# Side-chain replacements in a nanobody directed at a Bacteroidota amidase

A protein surface built largely from loops poses an awkward chemical problem: small side chains offer little to bury, and exposed backbone groups and charges must find new partners when they lose their water. The site considered here, on an N-acetylmuramoyl-L-alanine amidase from Bacteroidota, combined such loops with a helix bearing larger residues. The binder was a nanobody (VHH).

Target sequence: MRGINYIAVHCSATQPNAKVSAIQNYWRQQLGWKSPGYHVIVEAGGNAVELLPIDQVSNGVAGYNSQTINICYIGGIDADGKPKDTRTCAQKLTLLRYLTAWRKKFPNAKIQGHRDFPKVSKACPSFDAKTEYKDV

Starting nanobody: QVQLVESGGGLVQAGGSLRLSCAASGSTFNILVMGWYRQAPGKERELVAAIHSITGYTYYADSVKGRFTISRDNAKNTVYLQMNSLKPEDTAVYYCAARDYDTGEKYWGQGTQVTVSS

Structure prediction before any mutation:
């Protein structure tokens, strides 16, 4: 198992009802990626789509991916693209479930938002994940 | 440097149609959302329509639903607003706006006047 120092929380920067397939097409078509951006995507209804086993590297945070597990909720903006915490109650519960399980497995890993990594100017995940998950 | 250039405004009779265009140019930005705002004299600027660059999802203000259609030409970095069944209350300056994916910064065009005569 690769060493895990971070559990990174993301949003998709889409409307909350966006399809996982649209995001996967973006990675393939626009970015040319061979691996997904995240290990897990959480849909608005709380369903978790597991895209990649956690022992493999996803493309969530440039420069940190070899040591990071990446989880994403679909949403994170309003109609004109302004950052907004759009997490549904179901998404919040699913995120907490995964983060709690991964903290037990990797007790030294830091849970934080994409925006909490060095040189990141994005507002992703559109809420303060570092503070919210401080005691997980 | 990001530039947004609107065109297609003008004077039209009530019930008529206009098509607005907005071309985005600049060397280094990734568009997250493009859209149209309008501002009538003495009123606040309001979001009229928007389109998401990745998902194609569209938003419309209630006052224009069924009459206005936003579309995007990905190859030209251009968005269009087809405005049908125009009413005098649609009279406003229409502004193109785009939000950068990487920075979250919002850019505005200079605006184009739309005037609907009764």
């Amino acid at each position: 198992m690769r060493g895990i120092n971070y559990i990174a929380v993301h949003c998709s920067a889409t409307q909350p009802n966006a399809k996982v397939s649209a995001i996967q097409n973006y990675w393939r078509q626009q970015l040319g990626w061979k691996s997904p951006g995240y290990h897990v995507i959480v849909e608005a209804g709380g369903n978790a789509v597991e895209l990649l086993p956690i022992d493999q590297v996803s493309n969530g945070v440039a420069g940190y991916n070899s040591q990071t597990i990446n989880i994403c909720y679909i949403g994170g903006i309003d109609a004109d693209g302004k950052p907004k915490d759009t997490r549904t109650c179901a998404q919040k519960l699913t995120l907490l479930r995964y983060l709690t399980a991964w903290r037990k497995k990797f007790p030294n890993a830091k849970i934080q938002g994409h925006r909490d990594f060095p040189k990141v100017s994005k507002a992703c995940p559109s809420f303060d994940a570092k503070t919210e998950y401080k005691d997980v | 440097q990001v530039q947004l250039v609107e065109s297609g405004g003008g004077l039209v009779q009530a019930g008529g149609s206009l098509r607005l265009s907005c071309a985005a140019s600049g060397s280094t930005f990734n568009i997250l959302v493009m859209g149209w705002y309008r501002q009538a004299p003495g009123k606040e600027r309001e979001l009229v329509a928007a389109i998401h660059s990745i998902t194609g999802y569209t938003y419309y203000a209630d006052s224009v639903k069924g009459r206005f259609t936003i579309s995007r030409d990905n190859a030209k970095n251009t968005v269009y607003l087809q405005m049908n069944s125009l009413k005098p209350e649609d009279t406003a300056v229409y502004y193109c706006a785009a939000r950068d994916y990487d920075t979250g910064e919002k850019y505005w065009g200079q605006g184009t006047q739309v005037t609907v005569s009764s």

Nothing was measured, and all structures and outcomes came from computational prediction. Residues were numbered sequentially along each chain, without an antibody scheme. Each variant was made from, and compared with, the incumbent, meaning the best design up to that point. All replacements were in the binder.

In the starting model, binder Tyr37, Arg99 and Lys106 converged on target Asp80, while CDR2 lay against target Ala13, Thr14, Gln15 and Tyr26.

## 1. p.Phe29Arg/p.His52Asn/p.Thr55Asp

Phe29 in CDR1 had no stable target contact. In CDR2, His52 hydrogen-bonded to the backbone of target Ala13 and Thr55 to target Gln15, and both rested on Thr14. In this variant, predicted recognition of the target was about equal to that of the incumbent, which was retained. Asn52 kept the Ala13 bond and Asp55 lay against target Thr14 and Ala18. Binder Asp102 gained a salt bridge to target Lys122 while binder Leu32 lost packing, so gains and losses may have cancelled.

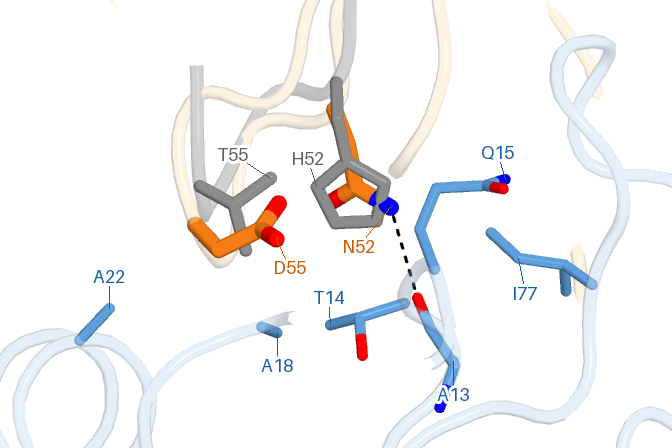
Replacements p.Thr55Asp and p.His52Asn, with old side chains in gray, new ones in orange, and target residues including Ala13, Thr14 and Gln15 in blue. Dashes in these pictures mark polar contacts in a single prediction; the text follows the consensus of the predictions, so the two can differ.

## 2. p.Phe29Arg

Phe29, which lacked a lasting partner on the target, was next replaced alone. Once arginine was in the sequence, predicted affinity was lower. Arg29 found no partner either, but binder Leu32 left target Ile77 and Gly81, and binder Arg99 lost its bond to the target Asp80 backbone. The cost was probably indirect, and new packing by binder Tyr101 did not offset it.

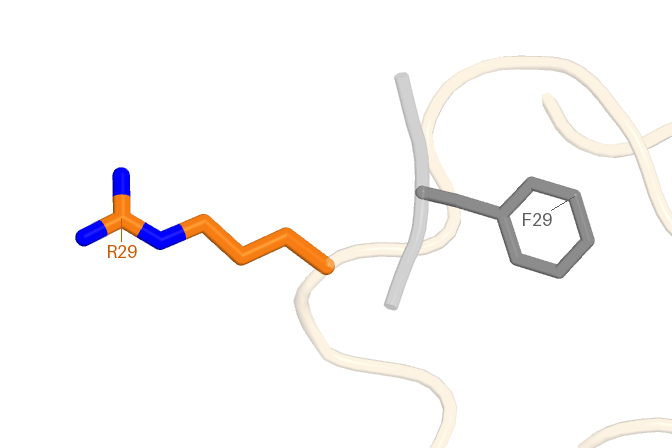
The p.Phe29Arg site, with no target residue near enough to be drawn.

## 3. p.Tyr57Leu/p.Arg99Lys

Tyr57 in CDR2 rested on target Gln15. Arg99 in CDR3 held target Asp80 by a salt bridge and a backbone hydrogen bond, and lay along Gly81 and Lys82. Our model estimated that the pair greatly diminished binding. The nanobody could not be placed reliably. Lysine has fewer hydrogen-bond donors than arginine and leucine lacks tyrosine's flat face, but neither replacement could be singled out.

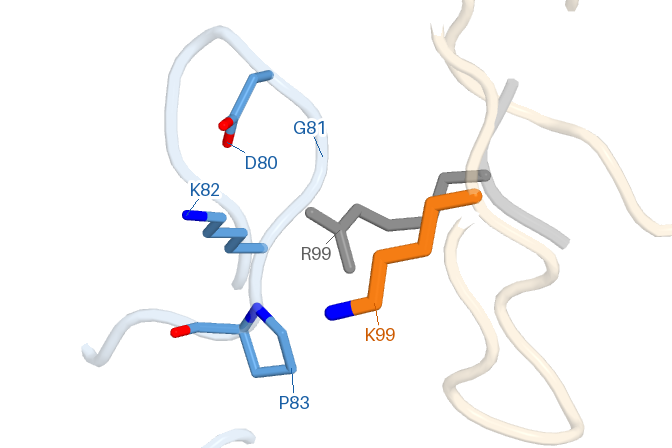
Replacement p.Arg99Lys beside target Asp80, Gly81, Lys82 and Pro83.

## 4. p.Leu32His/p.Ile54Leu/p.Lys106Arg

Leu32 in CDR1 contacted target Ala13, Ile77 and Gly81, Ile54 in CDR2 met target Tyr26, and Lys106 in CDR3 paired with target Asp80. Modelled recognition was poorer in this variant than in the incumbent. Leu54 and Arg106 kept their predecessors' partners, whereas His32 only grazed Ala13 and binder Arg99 lost part of its hold. A polar ring may have suited that nonpolar patch poorly, although it was not tested alone.

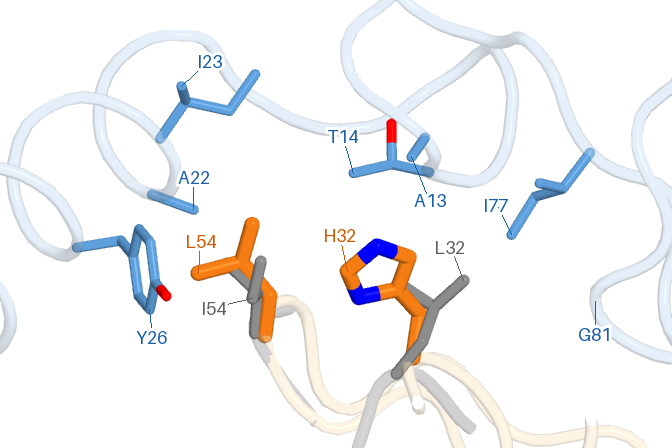
Replacements p.Ile54Leu and p.Leu32His near target Ala13, Tyr26, Ile77 and Gly81.

## 5. p.Tyr57Ser/p.Tyr101Phe/p.Asp102Tyr

Tyr57 touched target Gln15; in CDR3, Tyr101 touched target Ala13 and the Asp102 backbone bonded to target Ser121. With these replacements in place, expected affinity was far lower. No dependable pose emerged, so contacts could not explain the decline.

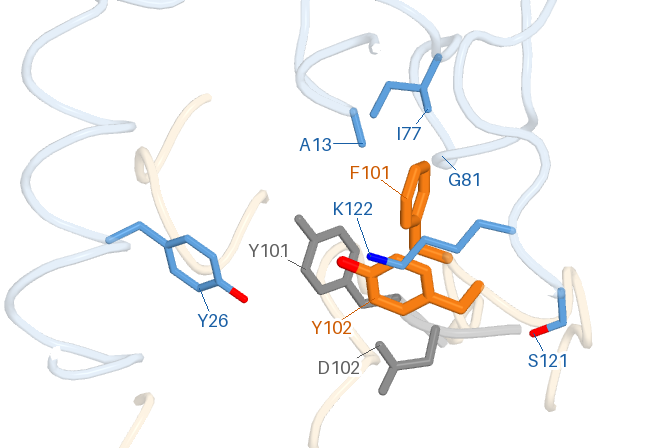
Replacements p.Tyr101Phe and p.Asp102Tyr, laid onto the earlier design's pose, near target Ala13, Ser121 and Lys122.

## 6. p.Phe29Arg/p.Thr55Asp

Phe29 had no persistent contact, while Thr55 lay on target Thr14 and Gln15 and hydrogen-bonded to the latter. Our model estimated that the pair boosted binding, and this variant became the incumbent. The pose shifted: Asp55 met target Thr14 and Ala18 and bonded to the Gln15 backbone, Arg29 brushed target Tyr26, and binder His52 moved its bond from the backbone of target Ala13 to that of Ala79.

Since p.Phe29Arg alone had been unfavorable, the gain pointed to Asp55, plausibly because a carboxylate accepts backbone hydrogen bonds well. Variant 1 differed only by Asn52, which apparently erased the benefit in that setting.

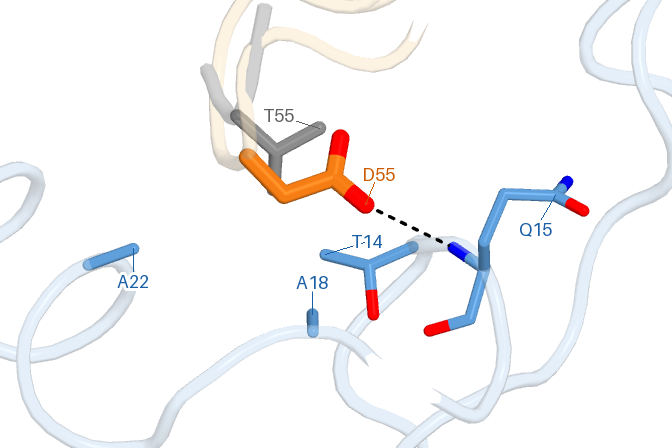
Replacement p.Thr55Asp among target Thr14, Gln15, Ala18 and Ala22.

## 7. p.Gly104Asp

Gly104 in CDR3 made no regular contact with the target. Predicted recognition in the variant roughly matched that of the incumbent, which stayed. Asp104 just reached target Pro83, probably too lightly to matter in this pose.

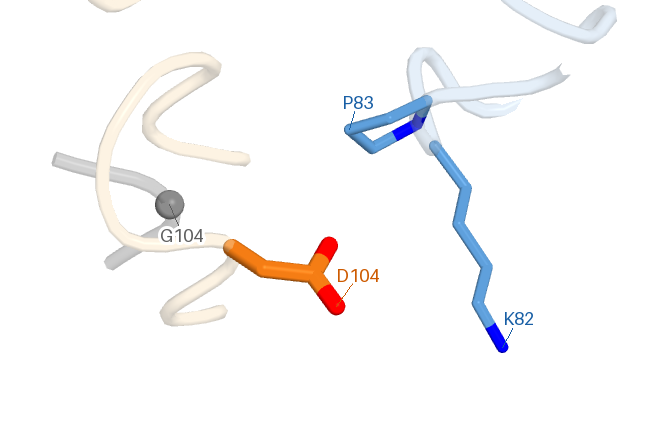
Replacement p.Gly104Asp near target Lys82 and Pro83.

## 8. p.Ser53Asp/p.Asp55Phe/p.Arg99Tyr

Ser53 in CDR2 grazed target Tyr26, Asp55 bonded to the target Gln15 backbone, and Arg99 paired with target Asp80. Once all three were replaced, computed affinity was much lower. Asp53 had no stable partner, Phe55 spread over target Thr14, Ala22, Ile23 and Tyr26, and Tyr99 lay along target Asp80 to Lys82. The aromatic packing seemingly failed to repay the lost polar interactions, though individual costs were unresolved.

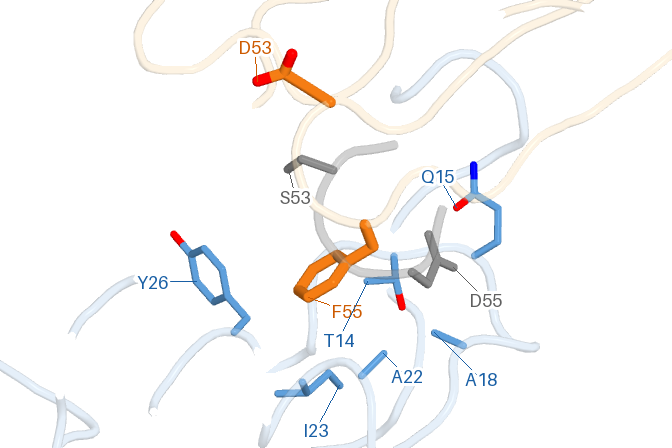
Replacements p.Asp55Phe and p.Ser53Asp with target Thr14, Gln15, Ala22, Ile23 and Tyr26.

## 9. p.Arg99Asn/p.Lys106Met

Arg99 and Lys106 both formed salt bridges with target Asp80. The model estimated that replacing them sharply diminished binding. It gave no trustworthy placement, and removal of both positive charges beside that carboxylate was a plausible cause.

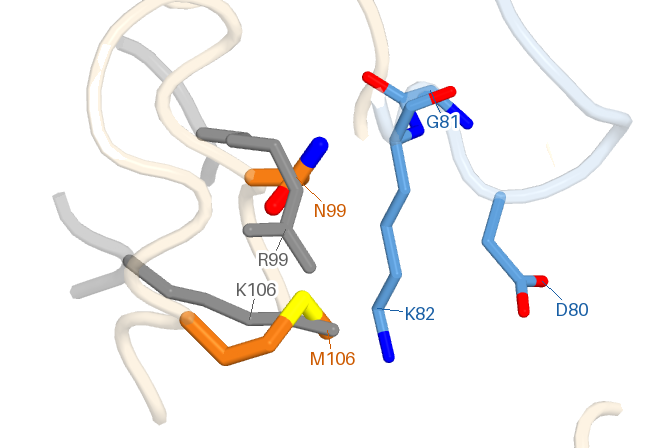
Replacements p.Arg99Asn and p.Lys106Met beside target Asp80, Gly81 and Lys82.

## 10. p.Val33Arg/p.His52Asn

Val33 in CDR1 sat against target Asp80 and Gly81. His52 contacted target Gln15 and Ile77 and bonded to the Ala79 backbone. In this variant, predicted recognition fell below that of the incumbent. Arg33 bonded to the backbone of target Ala79 and Asp80, and Asn52 to that of Ala13. However, binder Asp55 lost its Gln15 bond, and binder Tyr57 and Tyr59 left Ala79, suggesting that the new bonds came at the expense of CDR2 seating.

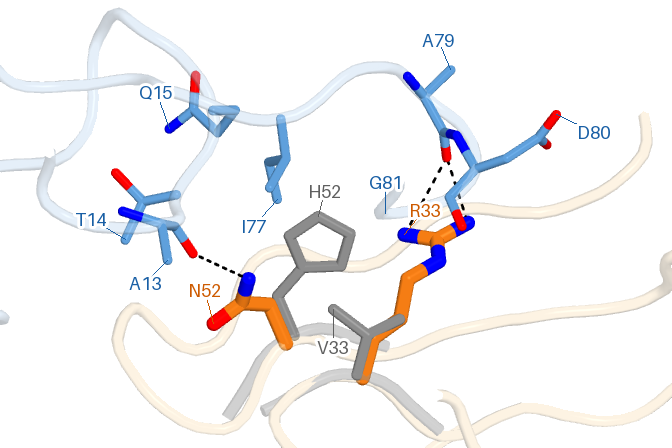
Replacements p.Val33Arg and p.His52Asn near target Ala13, Ala79, Asp80 and Gly81.

## 11. p.Ser53Phe/p.Arg99His

Ser53 lightly touched target Tyr26, and Arg99 paired with target Asp80 while lying on Gly81 and Lys82. With both replacements present, expected affinity was essentially unchanged, and the incumbent stood. Phe53 made no lasting contact. His99 kept the packing and bonded to the target Gly81 backbone, which may have compensated for the missing salt bridge.

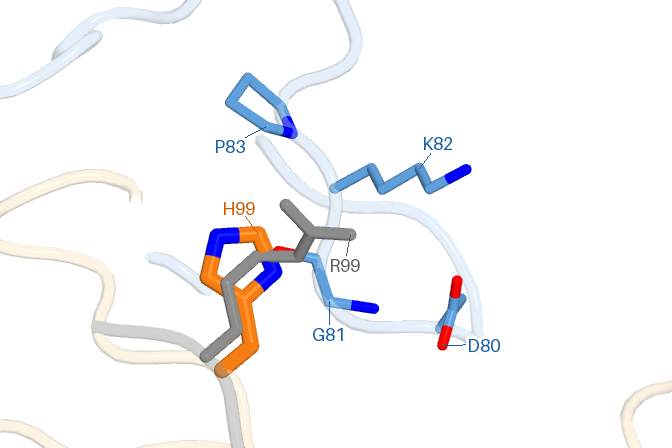
Replacement p.Arg99His alongside target Asp80 through Pro83.

## 12. p.Lys106Phe

Lys106 supplied a salt bridge to target Asp80. Our model estimated that phenylalanine here diminished binding. The ring had no consistent target contact, so this single replacement suggested that the charge pair was useful in this pose.

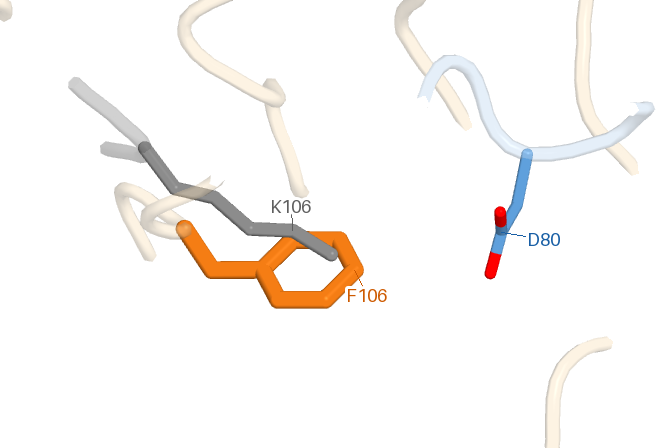
Replacement p.Lys106Phe with target Asp80.

## 13. p.Leu32Val

Leu32 by now only skimmed target Ala13 and Tyr26. Modelled recognition in the variant was comparable to that of the incumbent, and leucine was kept. Val32 lightly touched target Ala13, Ile77 and Gly81, while CDR2 lost its Gln15 bond and some packing on Ala79. A marginal contact could presumably tolerate a smaller aliphatic group.

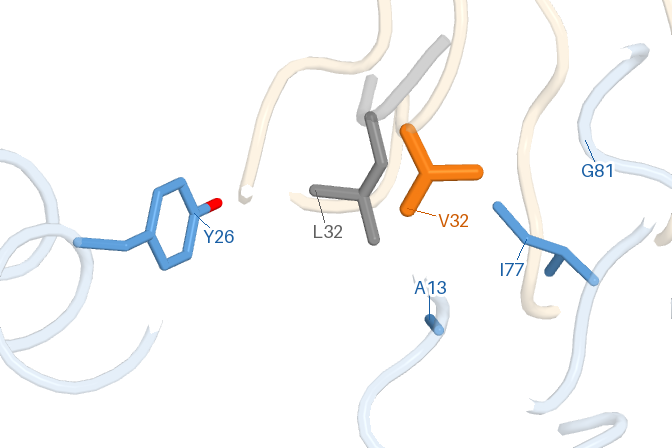
Replacement p.Leu32Val among target Ala13, Tyr26, Ile77 and Gly81.

## 14. p.His52Asn/p.Ser53Phe/p.Thr58Lys

Within CDR2, His52 engaged target Gln15, Ile77 and Ala79, Ser53 grazed target Tyr26, and Thr58 had no fixed partner. Once these replacements were in the sequence, predicted affinity was higher, and all three were carried forward.

Asn52 bonded to the target Ala13 backbone, Phe53 merely brushed Tyr26, and Lys58 remained unengaged. Binder Ile54 gained packing on Ala13, and the binder Asp102 backbone bonded to target Ser121 and Lys122. Asn52 and Phe53 had each appeared in variants that brought no gain, so the benefit probably depended on the combination or on an indirect effect of Lys58.

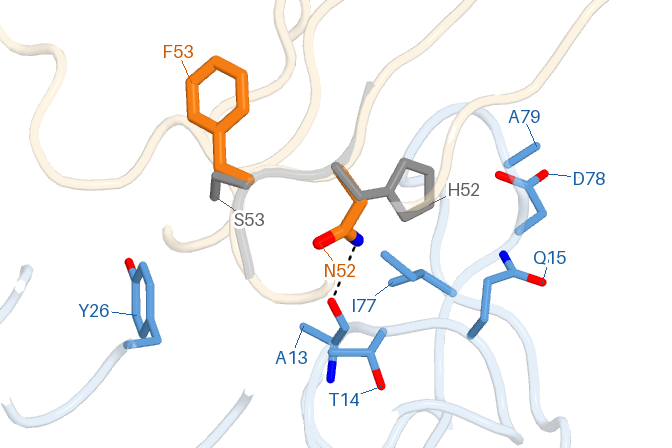
Replacements p.His52Asn and p.Ser53Phe near target Ala13, Gln15, Tyr26 and Ala79.

## 15. p.Ile54Ser/p.Tyr101Phe/p.Asp102Ser

Ile54 nestled among target Ala13, Thr14, Ile23 and Tyr26, and Tyr101 met target Ala13 and Ile77. Asp102 had its backbone bonds and a salt bridge to target Lys122. The model estimated that this set severely diminished binding. No reliable complex was obtained; loss of the isoleucine's nonpolar bulk or of the charge pair might have contributed.

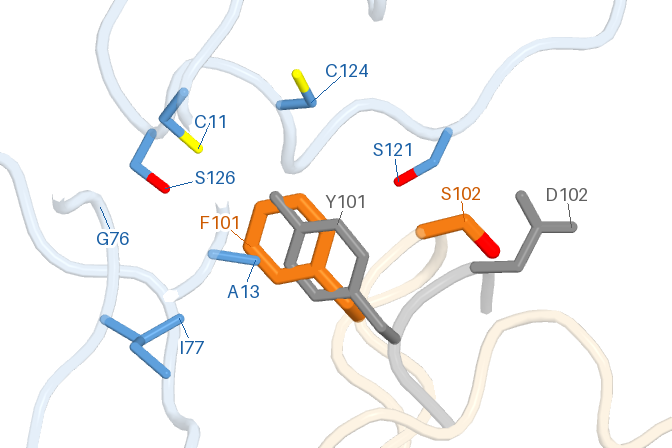
Replacements p.Tyr101Phe and p.Asp102Ser near target Ala13, Ile77, Ser121 and Cys124.

## 16. p.Asn30Ser

Asn30 in CDR1 had no sustained target contact. Predicted recognition in this variant was on a par with that of the incumbent, which was kept. Ser30 was likewise unengaged, which probably accounted for the tolerance, although binder Tyr101 gained contact with target Lys122.

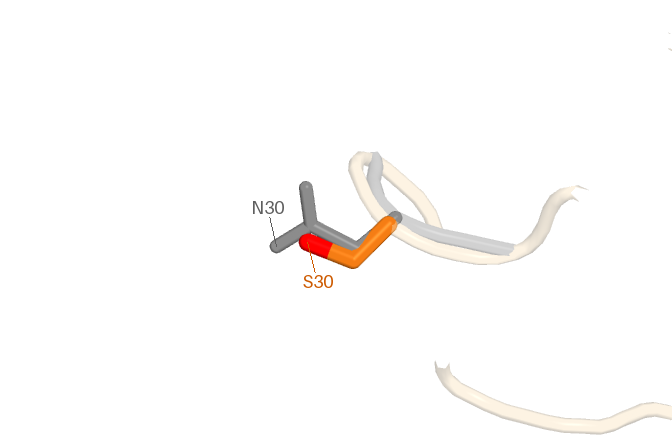
The p.Asn30Ser site, with no target residue within drawing distance.

## 17. p.Asn30Ser/p.Asp102Phe/p.Gly104Asp

Asn30 and Gly104 lacked stable partners, whereas Asp102 engaged target Ser121 and Lys122. With the three replacements installed, computed affinity was higher, and the variant became the incumbent.

The nanobody shifted. Phe102 settled on target Leu31 and Trp33, Asp104 lay against target Lys122 and bonded to the Ala123 backbone, and Ser30 grazed target Tyr26 and Leu31. The CDR1 backbone gained bonds to target Tyr26 and Gln30, while binder Val33 and Tyr37 released target Asp80. Covering a hydrophobic patch with Phe102 was an attractive explanation, since the other replacements had been neutral singly. It was not isolated, however, and Asp104 had acquired contacts of its own.

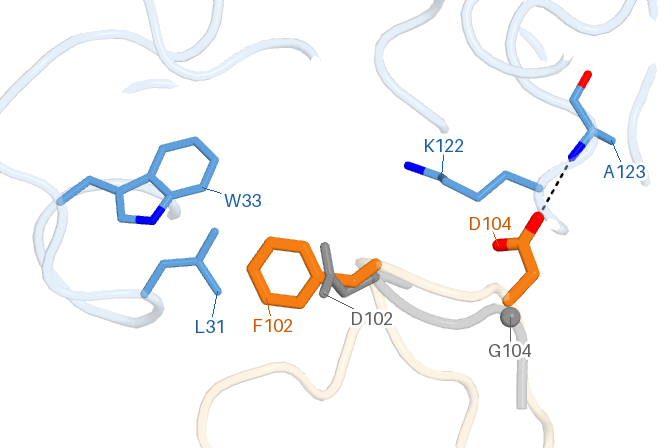
Replacements p.Asp102Phe and p.Gly104Asp, with the old binder laid onto the new pose, near target Leu31, Trp33, Lys122 and Ala123.

## 18. p.Val33Ser

After the shift, binder Val33 no longer made a consistent target contact. Our model estimated that serine here boosted binding, and the replacement was adopted. Ser33 had no such contact either, but framework Leu47 gained packing on target Asp80, as did binder Tyr59 on target Ala79. The smaller side chain may have let its neighbors approach more closely.

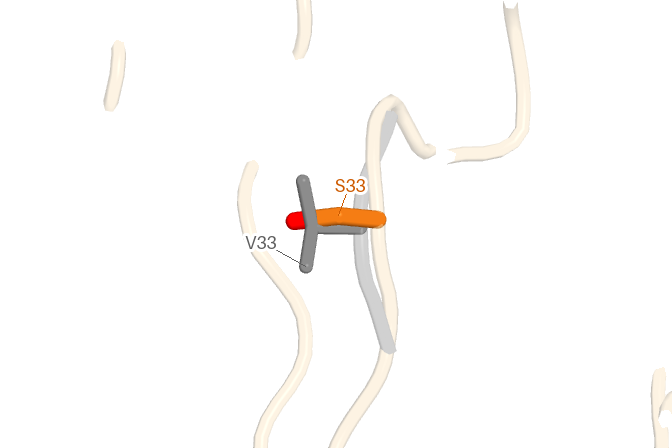
The p.Val33Ser site, with no target residue close enough to appear.

## The resulting design and the preferences of the site

Variant 18 was the best design overall, with a confidently modelled interface and far better predicted binding than the start. It carried p.Phe29Arg/p.Asn30Ser/p.Val33Ser/p.His52Asn/p.Ser53Phe/p.Thr55Asp/p.Thr58Lys/p.Asp102Phe/p.Gly104Asp.

Final sequence: QVQLVESGGGLVQAGGSLRLSCAASGSTRSILSMGWYRQAPGKERELVAAINFIDGYKYYADSVKGRFTISRDNAKNTVYLQMNSLKPEDTAVYYCAARDYFTDEKYWGQGTQVTVSS

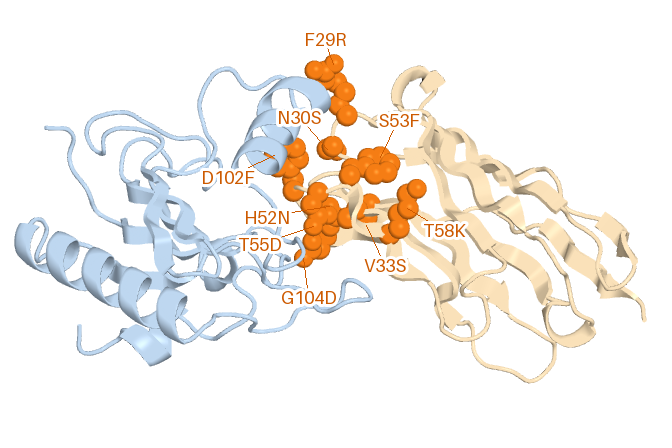
The whole final complex, with the target in pale blue, the binder in pale orange, and side chains that differ from the start as orange spheres.

The predictions favored short polar side chains opposite the target's exposed loop backbone: binder Asn52, Asp55 and Asp104 bonded to target Ala13, Gln15 and Ala123, respectively. Around the helix they favored nonpolar and aromatic bulk. Binder Phe53, Ile54 and Tyr101 gathered around target Tyr26, Tyr101 also hydrogen-bonded to target Trp27, and binder Phe102 covered target Leu31 and Trp33. The CDR1 backbone and framework Arg72 added bonds to the helix, and the CDR3 backbone held target Ser121 and Lys122.

At target Ala79 and Asp80, the final model favored packing by binder Leu47, Tyr57 and Tyr59, with a small residue at binder position 33. Salt bridges from binder positions 99 and 106 were absent from the final interface, but in the earlier pose, removing the charge at 106, alone or together with that at 99, was unfavorable. The predictions also argued against combinations that stripped the ring from binder position 57, put serine at 54 or put an aromatic group at 55, although none of those replacements was tested alone.